Scientist: The target is a PemK-like, MazF-like toxin of a type II toxin-antitoxin system from Pseudonocardiales: MRRGEVWHYEPVIARAGQSTTRLIVSADSINRNEALPVVYVMHVVDSDPASLLAVRIGEQGWALATEIDRPVRKRLTEKLGEATTAEMEQVDAALRAVFDV

The starting antibody Fv, numbered sequentially along each chain, is: VH: DVQLQESGPSLVKPSQTLSLTCSVTGDSIKSGYWSWIRKFPGNRLEYMGFVNSDGSTTYNPSLKSRISITRDTSKNQYYLDLNSVTTEDTATYYCANGFGEYWGQGTLVTVSA VL: DIVLTQSPATLSVTPGNSVSLSCRASQSVEDELHWYQQKSHESPRLLIKYASTSLSGIPSRFSGSGSGTDFTLSINSVETEDFGMYFCQQDYSLISTFGGGTKLEIK

Predicted starting complex, target first:
């Protein structure tokens, strides 16, 4: 798993309308550390939230900088794609805005 | 429905490599992750490692110098190689999908001179 | 490694009675705790995933509870087909670990 990858998240109970798509935003030093059971992600939704804190990620949808989570790695079961460098620059800007850094 | 089946030798000599095949039908090994687990005499289960959907592998640290898990997605098979076996590697070996919903029937491998 | 301690090691029960099996983790595994049944000469059968979610086709007499470090498998009105080994598994870490098992046997 690497920063910028888009993965399927396998929920305990599937719910209609709830996203199962996640963008990995944790640093690759965290992502490579197999002793850490989690990674950090943004939720990716399929409807445009019309928000400056949401980033379009190709055909995957909109990554929400306001919806950050730390799933267990084993719940990320299928790599769906990767964000482009330009998309990740926008993700970085959105995350800086959320955390005032 | 998903079915997994282990195949390989039932007897291996010490210092040799134990090699097993898991044949998967009803699902693609390109999705999810796929595991090897063994059960020792005395009912102790050990998770050996897995191959993820992206082809990356993670191994139990106790086995890391001796274990290799590989796959052939065109045959829908994945493999276990365990090097330098001893009698302590005698166990029933299982393949299983990542959520543990489907297991092979298990194959007993005896390591004996 | 996350150690799972199952108790009791052996549980003798008369069919029709109810039992509880314990699994305790050496550190929090959140809800990433699964329960398996294994009968002689069979592969493990997943009963309960994520502490409390039953798989399709599992009899309703099986239920799971707990989170963090303390987990329980409950079997209401044990039937003769329920005898065998029961294992817990944590799937919180990349390399899972299993408990030592509880043998459920006829009294």
């Amino acid at each position: 798993m690497r920063r910028g990858e888009v993965w399927h998240y396998e929920p305990v109970i599937a719910r209609a309308g709830q996203s199962t798509t996640r963008l990995i935003v944790s640093a690759d030093s965290i992502n490579r550390n197999e002793a850490l059971p989690v990674v950090y992600v943004m939720h990716v939704v399929d409807s445009d939230p019309a928000s400056l804190l949401a980033v379009r990620i190709g055909e995957q949808g909109w990554a929400l900088a306001t919806e950050i989570d730390r799933p267990v790695r084993k719940r990320l079961t299928e790599k769906l794609g990767e964000a482009t460098t330009a998309e990740m620059e926008q993700v970085d800007a959105a995350l800086r805005a959320v955390f005032d850094v | 429905d998903v079915q997994l089946q282990e195949s390989g030798p039932s007897l291996v000599k010490p210092s040799q490599t134990l090699s097993l095949t898991c044949s998967v039908t009803g699902d693609s090994i390109k999705s999810g992750y796929w595991s090897w687990i063994r059960k020792f005499p005395g009912n102790r289960l050990e998770y050996m490692g897995f191959v993820n959907s992206d082809g990356s592998t993670t191994y139990n640290p106790s086995l890391k110098s001796r274990i290799s898990i590989t796959r052939d997605t065109s045959k829908n098979q994945y493999y276990l190689d365990l090097n330098s076996v001893t009698t302590e590697d005698t166990a029933t070996y299982y393949c299983a999908n990542g959520f543990g919903e489907y297991w092979g029937q298990g194959t007993l491998v005896t390591v004996s001179a | 490694d996350i150690v799972l301690t199952q108790s009791p090691a052996t549980l003798s029960v008369t069919p029709g009675n109810s039992v509880s099996l314990s699994c305790r983790a050496s550190q929090s595994v959140e809800d990433e705790l699964h329960w398996y049944q294994q009968k002689s000469h069979e592969s493990p059968r997943l009963l309960i995933k994520y502490a409390s979610t039953s798989l399709s086709g599992i009899p309703s007499r099986f239920s799971g509870s707990g989170s963090g470090t303390d987990f329980t498998l409950s079997i209401n009105s044990v039937e003769t087909e329920d005898f065998g080994m029961y294992f817990c598994q944590q799937d919180y870490s990349l390399i899972s670990t299993f408990g030592g098992g509880t043998k459920l046997e006829i009294k």

Colleague: All structures and binding outcomes here come from computation, not measurement.

Scientist: What happens with VH S31→H, VH S53→L and VL E32→W?

Colleague: VH S31 grazes target E78, VH S53 hydrogen-bonds to the target's T77 backbone, and VL E32 rests against target V72. Predicted binding is far weaker, so the starting design remains the reference. No reliable pose emerges, but three bulkier side chains may crowd the interface.

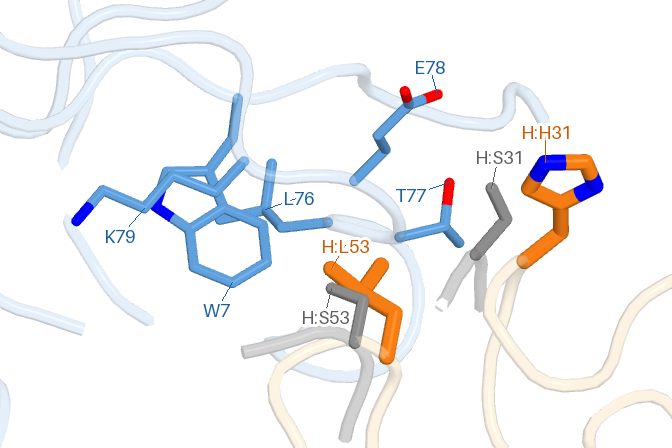
VH S53→L and S31→H near target T77, E78 and K79, with old side chains gray, new ones orange and target residues blue. Throughout, dashed lines are the polar contacts of just the one model drawn; the text follows the consensus of the predictions, so the two can differ.

Scientist: And VH T58→I with VL L94→I?

Colleague: VH T58 brushes target E34, while VL L94 contacts target E34 and R73 and bonds through its backbone to target K74. The pair is expected to hurt badly and is dropped. The pose is too uncertain to show why.

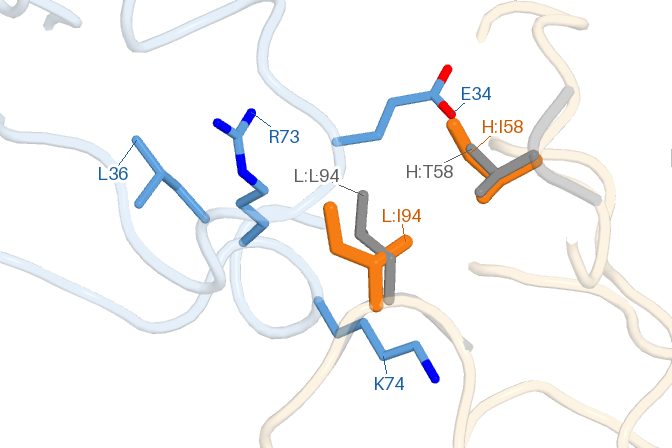
VL L94→I and VH T58→I near target E34, R73 and K74.

Scientist: What about VH S31→K and T58→S?

Colleague: The originals lightly touch target E78 and E34, respectively. Predicted affinity is essentially unchanged, so the reference stays. The lysine settles against target E78 and the serine still skims E34, suggesting that both positions are peripheral.

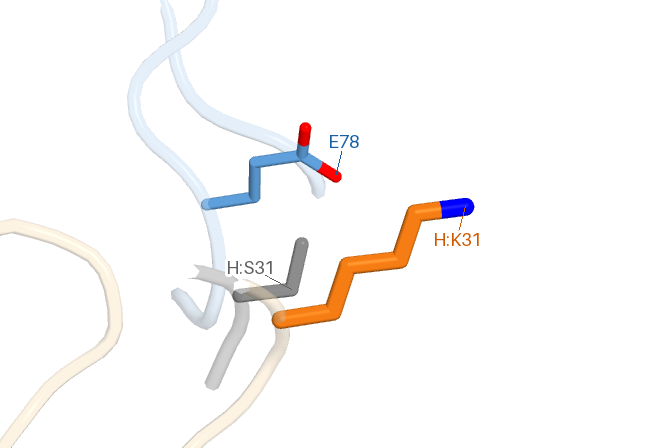
VH S31→K beside target E78.

Scientist: How do VL S93→M and L94→D fare?

Colleague: Both original backbones bond to target K74, and the leucine lies against target E34 and R73. Predicted affinity increases, making this mutant the reference. The methionine trades its backbone bond for packing against target A35 and P37. The aspartate keeps its bond and forms a salt bridge with target R73. Either the nonpolar match or the charge pairing could contribute.

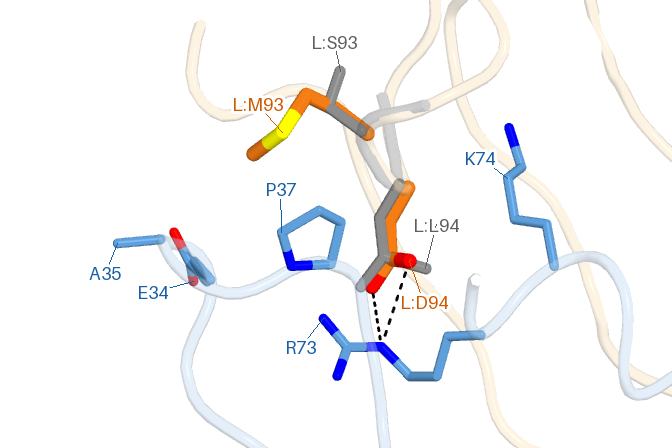
VL L94→D and S93→M near target A35, P37, R73 and K74.

Scientist: What follows from VH S53→D, VH F99→L and VL Y50→L?

Colleague: VH S53 bonds to the target's T77 backbone, VH F99 contacts target E10 and T77, and VL Y50 covers target V12 and R75. The modelled interaction gets weaker, and none is kept. The pose shifts, both leucines meet target V12, and the bridge to target R73 breaks. The aspartate bonds to target T77 but may be repelled by neighboring E78.

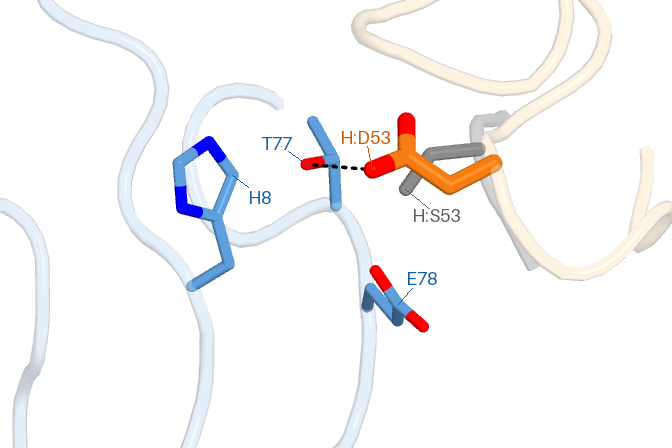
VH S53→D near target H8, T77 and E78, with the old binder overlaid on the new pose.

Scientist: And VL Y50→E with D94→E?

Colleague: The tyrosine lies against target V12 and R75, and the aspartate pairs with target R73. These mutations are predicted to impair binding, so the reference holds. VL E50 gains a bridge to target R75, but VL E94 merely rests against target R73. Its extra length may misplace the charge.

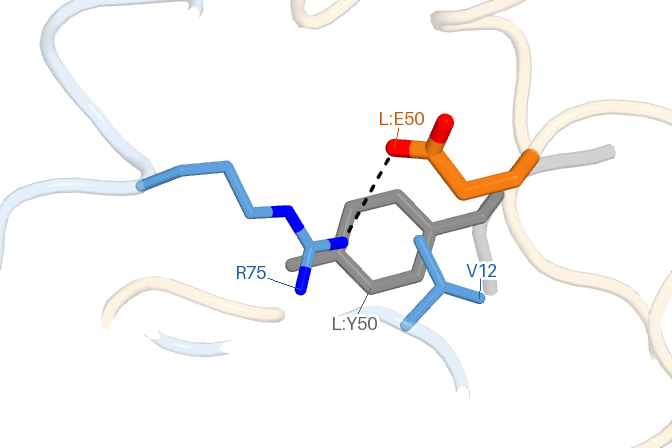
VL Y50→E beside target V12 and R75.

Scientist: What do VH S56→E and G98→N do?

Colleague: Neither original has a consistent target contact. Predicted binding is stronger, and both join the reference. The glutamate bonds to the target's M1 backbone, and the asparagine grazes target T77. Elsewhere, VH Y33 bonds to the target backbone at R73 and L76, and VH D54 bridges to target K79, so the benefit may be partly indirect.

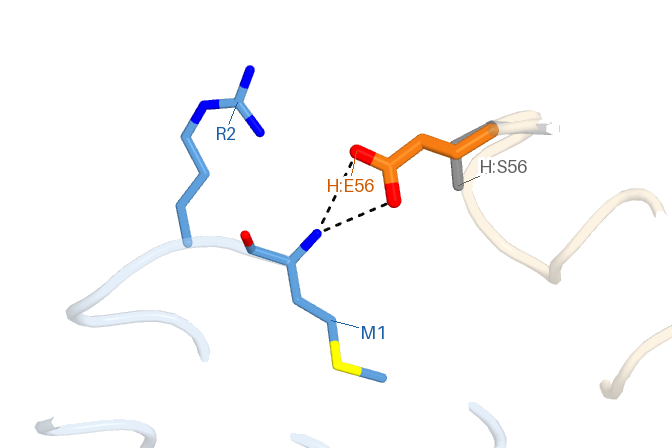
VH S56→E near target M1 and R2.

Scientist: How about VH S31→K with VL Y50→S and T53→D?

Colleague: VH S31 skims target T77 and E78, VL Y50 covers target V12 and R75, and VL T53 brushes target V12. The modelled interaction gets stronger, and all three carry forward. The lysine contacts target E78, the serine hydrogen-bonds to target R75, and the aspartate remains marginal. Since the earlier mutant with this lysine is neutral, the VL changes seem the likelier cause, perhaps by giving target R75 more polar surroundings.

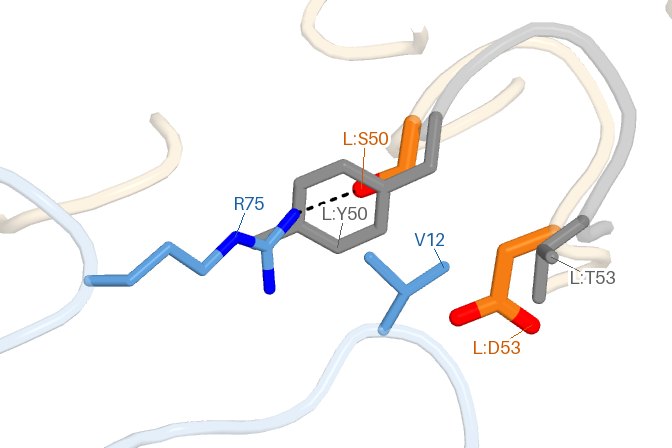
VL Y50→S and T53→D near target V12 and R75.

Scientist: What of VH T58→P, VH F99→L and VL E32→Y?

Colleague: In this reference, VH T58 has no stable contact, VH F99 lies against target E10, R75 and T77, and VL E32 bridges to target R75. Predicted affinity decreases sharply, so the set is discarded. The proline stays out of contact, the leucine hardly reaches target R75, and the tyrosine substitutes packing for a salt bridge. The bridge to target K79 also disappears, and these losses probably add up.

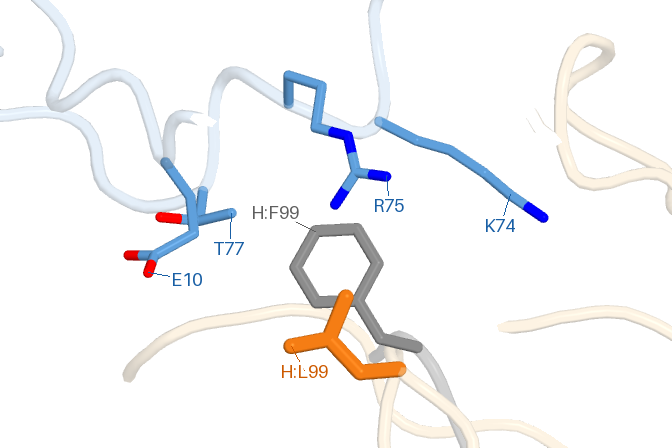
VH F99→L near target E10, R75 and T77.

Scientist: And VH D54→T with VL M93→F?

Colleague: VH D54 contacts target W7 and bridges to K79, though near the target's acidic E5. VL M93 covers target A35 and P37. The pair is expected to hurt and is not kept. Threonine preserves the packing without the charge, phenylalanine packs only against target P37, and VL D94 loses its bridge. Two missing charge pairs plausibly explain it.

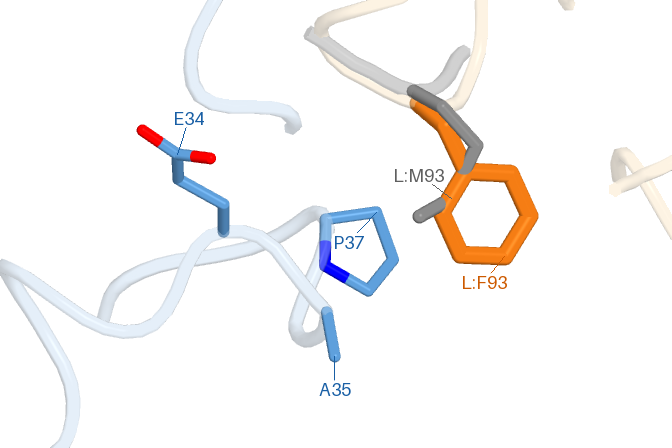
VL M93→F near target E34, A35 and P37.

Scientist: What happens with VL M93→G and D94→Y?

Colleague: The methionine sits against target A35 and P37, and the aspartate engages target R73 and K74. Predicted binding is much weaker, leaving the reference in place. Glycine offers little contact, tyrosine leans on target E34, and VL S96 loses its bond to target K74. The loop appears to lose its grip on this basic patch.

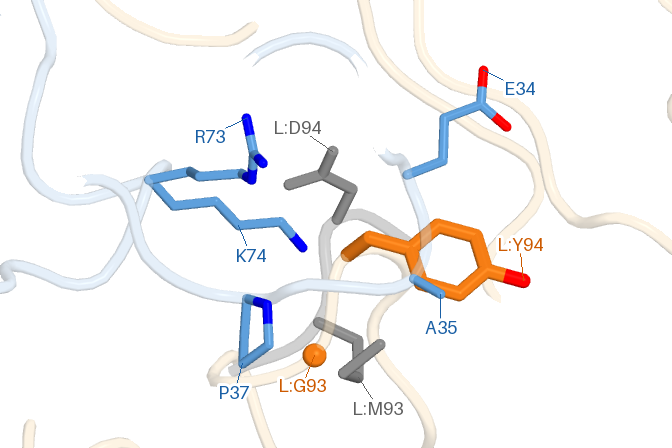
VL D94→Y and M93→G near target E34, P37, R73 and K74.

Scientist: How do VH Y33→R, VH D54→S and VL S50→T compare?

Colleague: The originals respectively contact target K74, bridge to K79 and hydrogen-bond to R75. The modelled interaction gets far weaker, so none stays. The serine scarcely reaches target K79, the threonine turns to target V12, and VL D94 loses both polar links, despite new contacts elsewhere. The arginine lies against target R73 and K74, where its positive charge is probably unwelcome.

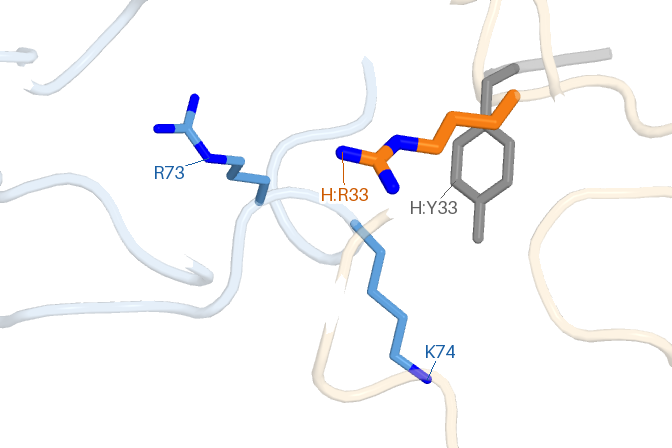
VH Y33→R beside target R73 and K74.

Scientist: What about VH K31→S, VH E56→D and VL D94→L?

Colleague: VH K31 contacts target E78, VH E56 bonds to target M1, and VL D94 bridges to target R73. Predicted affinity decreases, and the reference stands. The serine bonds to target E78, but the shorter acid misses M1, and leucine cannot pair with R73's charge. Either loss could be responsible.

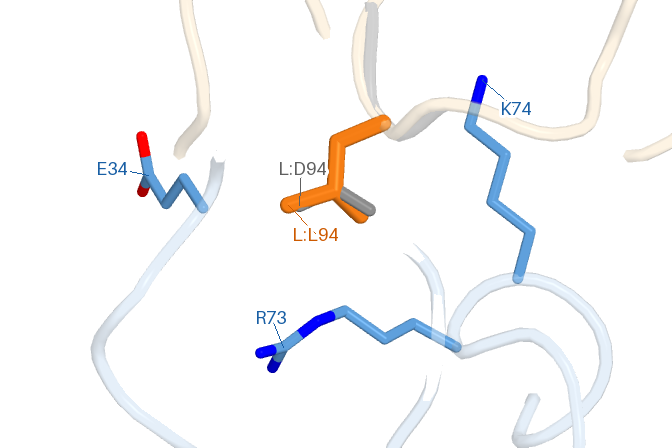
VL D94→L near target E34, R73 and K74.

Scientist: And VL Y92→I with D94→W?

Colleague: The tyrosine covers target P37 and V72, while the aspartate holds target R73 and K74. The pair is predicted to impair binding severely and is dropped. Isoleucine keeps the same partners, and tryptophan spreads across target M1, E34, R73 and K74. That bulk apparently cannot make up for the lost salt bridge and lost VH contacts with target W7 and K79.

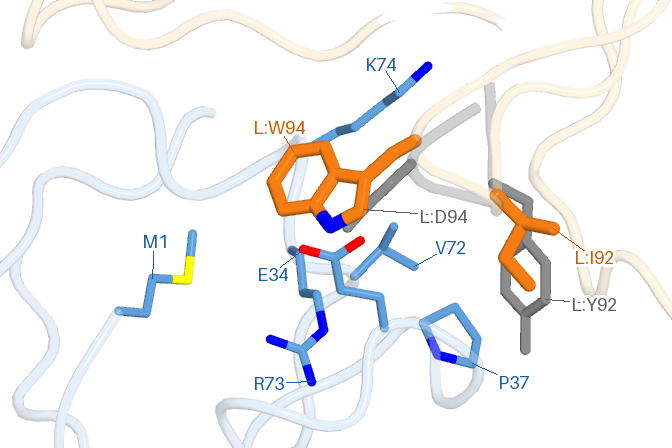
VL D94→W and Y92→I near target M1, E34, P37, V72, R73 and K74.

Scientist: What do VH Y33→P and F99→P do?

Colleague: The tyrosine rests on target K74, and the phenylalanine on target E10, R75 and T77. Predicted binding is far weaker, so both rings stay. VH P33 only grazes target T77, VH P99 meets target V12, and the bridge to target K79 breaks. Prolines remove aromatic surface and may also distort the loops.

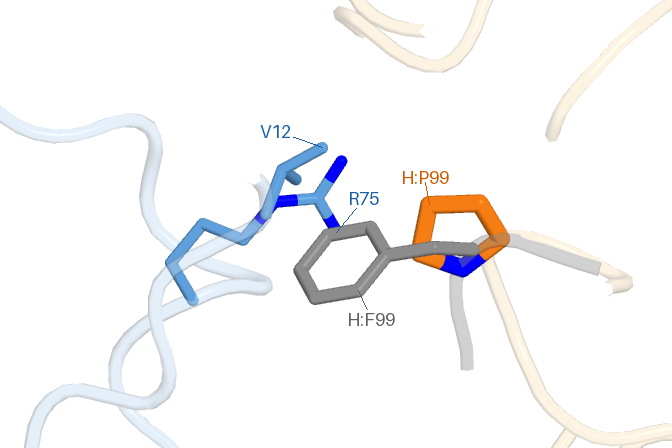
VH F99→P near target V12 and R75, with the old binder overlaid on the new pose.

Scientist: How about VH F50→Y and F99→M?

Colleague: VH F50 brushes target K74, and VH F99 spans target E10, R75 and T77. The mutations are expected to hurt, and neither is kept. The tyrosine remains marginal, while methionine retains only target E10, suggesting that a flat ring fills this site better.

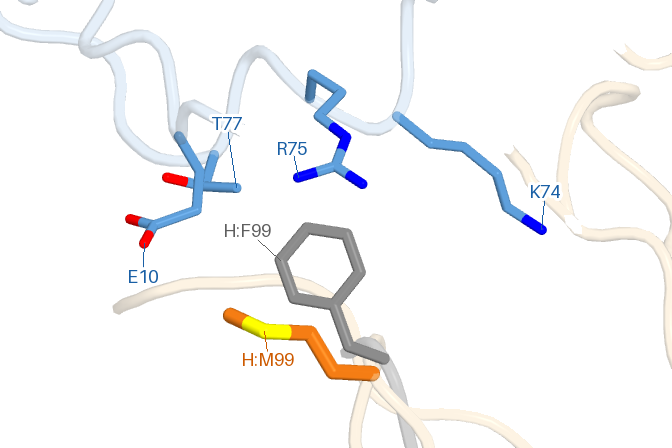
VH F99→M near target E10, R75 and T77.

Scientist: Which design is best overall?

Colleague: The reference carrying VH S31→K, S56→E and G98→N with VL Y50→S, T53→D, S93→M and L94→D. Its modelled interface is confident, and its predicted binding is far stronger than the starting design's.

Its sequence is: VH: DVQLQESGPSLVKPSQTLSLTCSVTGDSIKKGYWSWIRKFPGNRLEYMGFVNSDGETTYNPSLKSRISITRDTSKNQYYLDLNSVTTEDTATYYCANNFGEYWGQGTLVTVSA VL: DIVLTQSPATLSVTPGNSVSLSCRASQSVEDELHWYQQKSHESPRLLIKSASDSLSGIPSRFSGSGSGTDFTLSINSVETEDFGMYFCQQDYMDISTFGGGTKLEIK

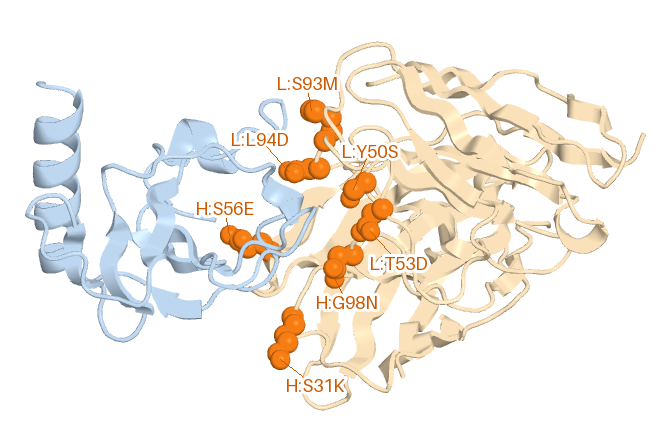
The final complex, with the target pale blue, the binder pale orange and mutated side chains as orange spheres.

Scientist: So what does this target want from a binder?

Colleague: The predictions favor acids facing its basic residues: VL E30, D94, D91 and E32 pair with target R70, R73, K74 and R75, respectively, and VH D54 with target K79. Around these, they favor aromatic packing from VH Y33, VH F99 and VL Y92, with VL M93 against target A35 and P37. Small serines at VH 53, VL 50 and VL 96 supply hydrogen bonds, and VH E56 has the length to reach target M1.

They disfavor replacing VL D94, even with glutamate, removing the VH 33 or 99 rings, or adding like charges at VH 33 or 53. Because the mutations come in groups, these single-position preferences remain inferences.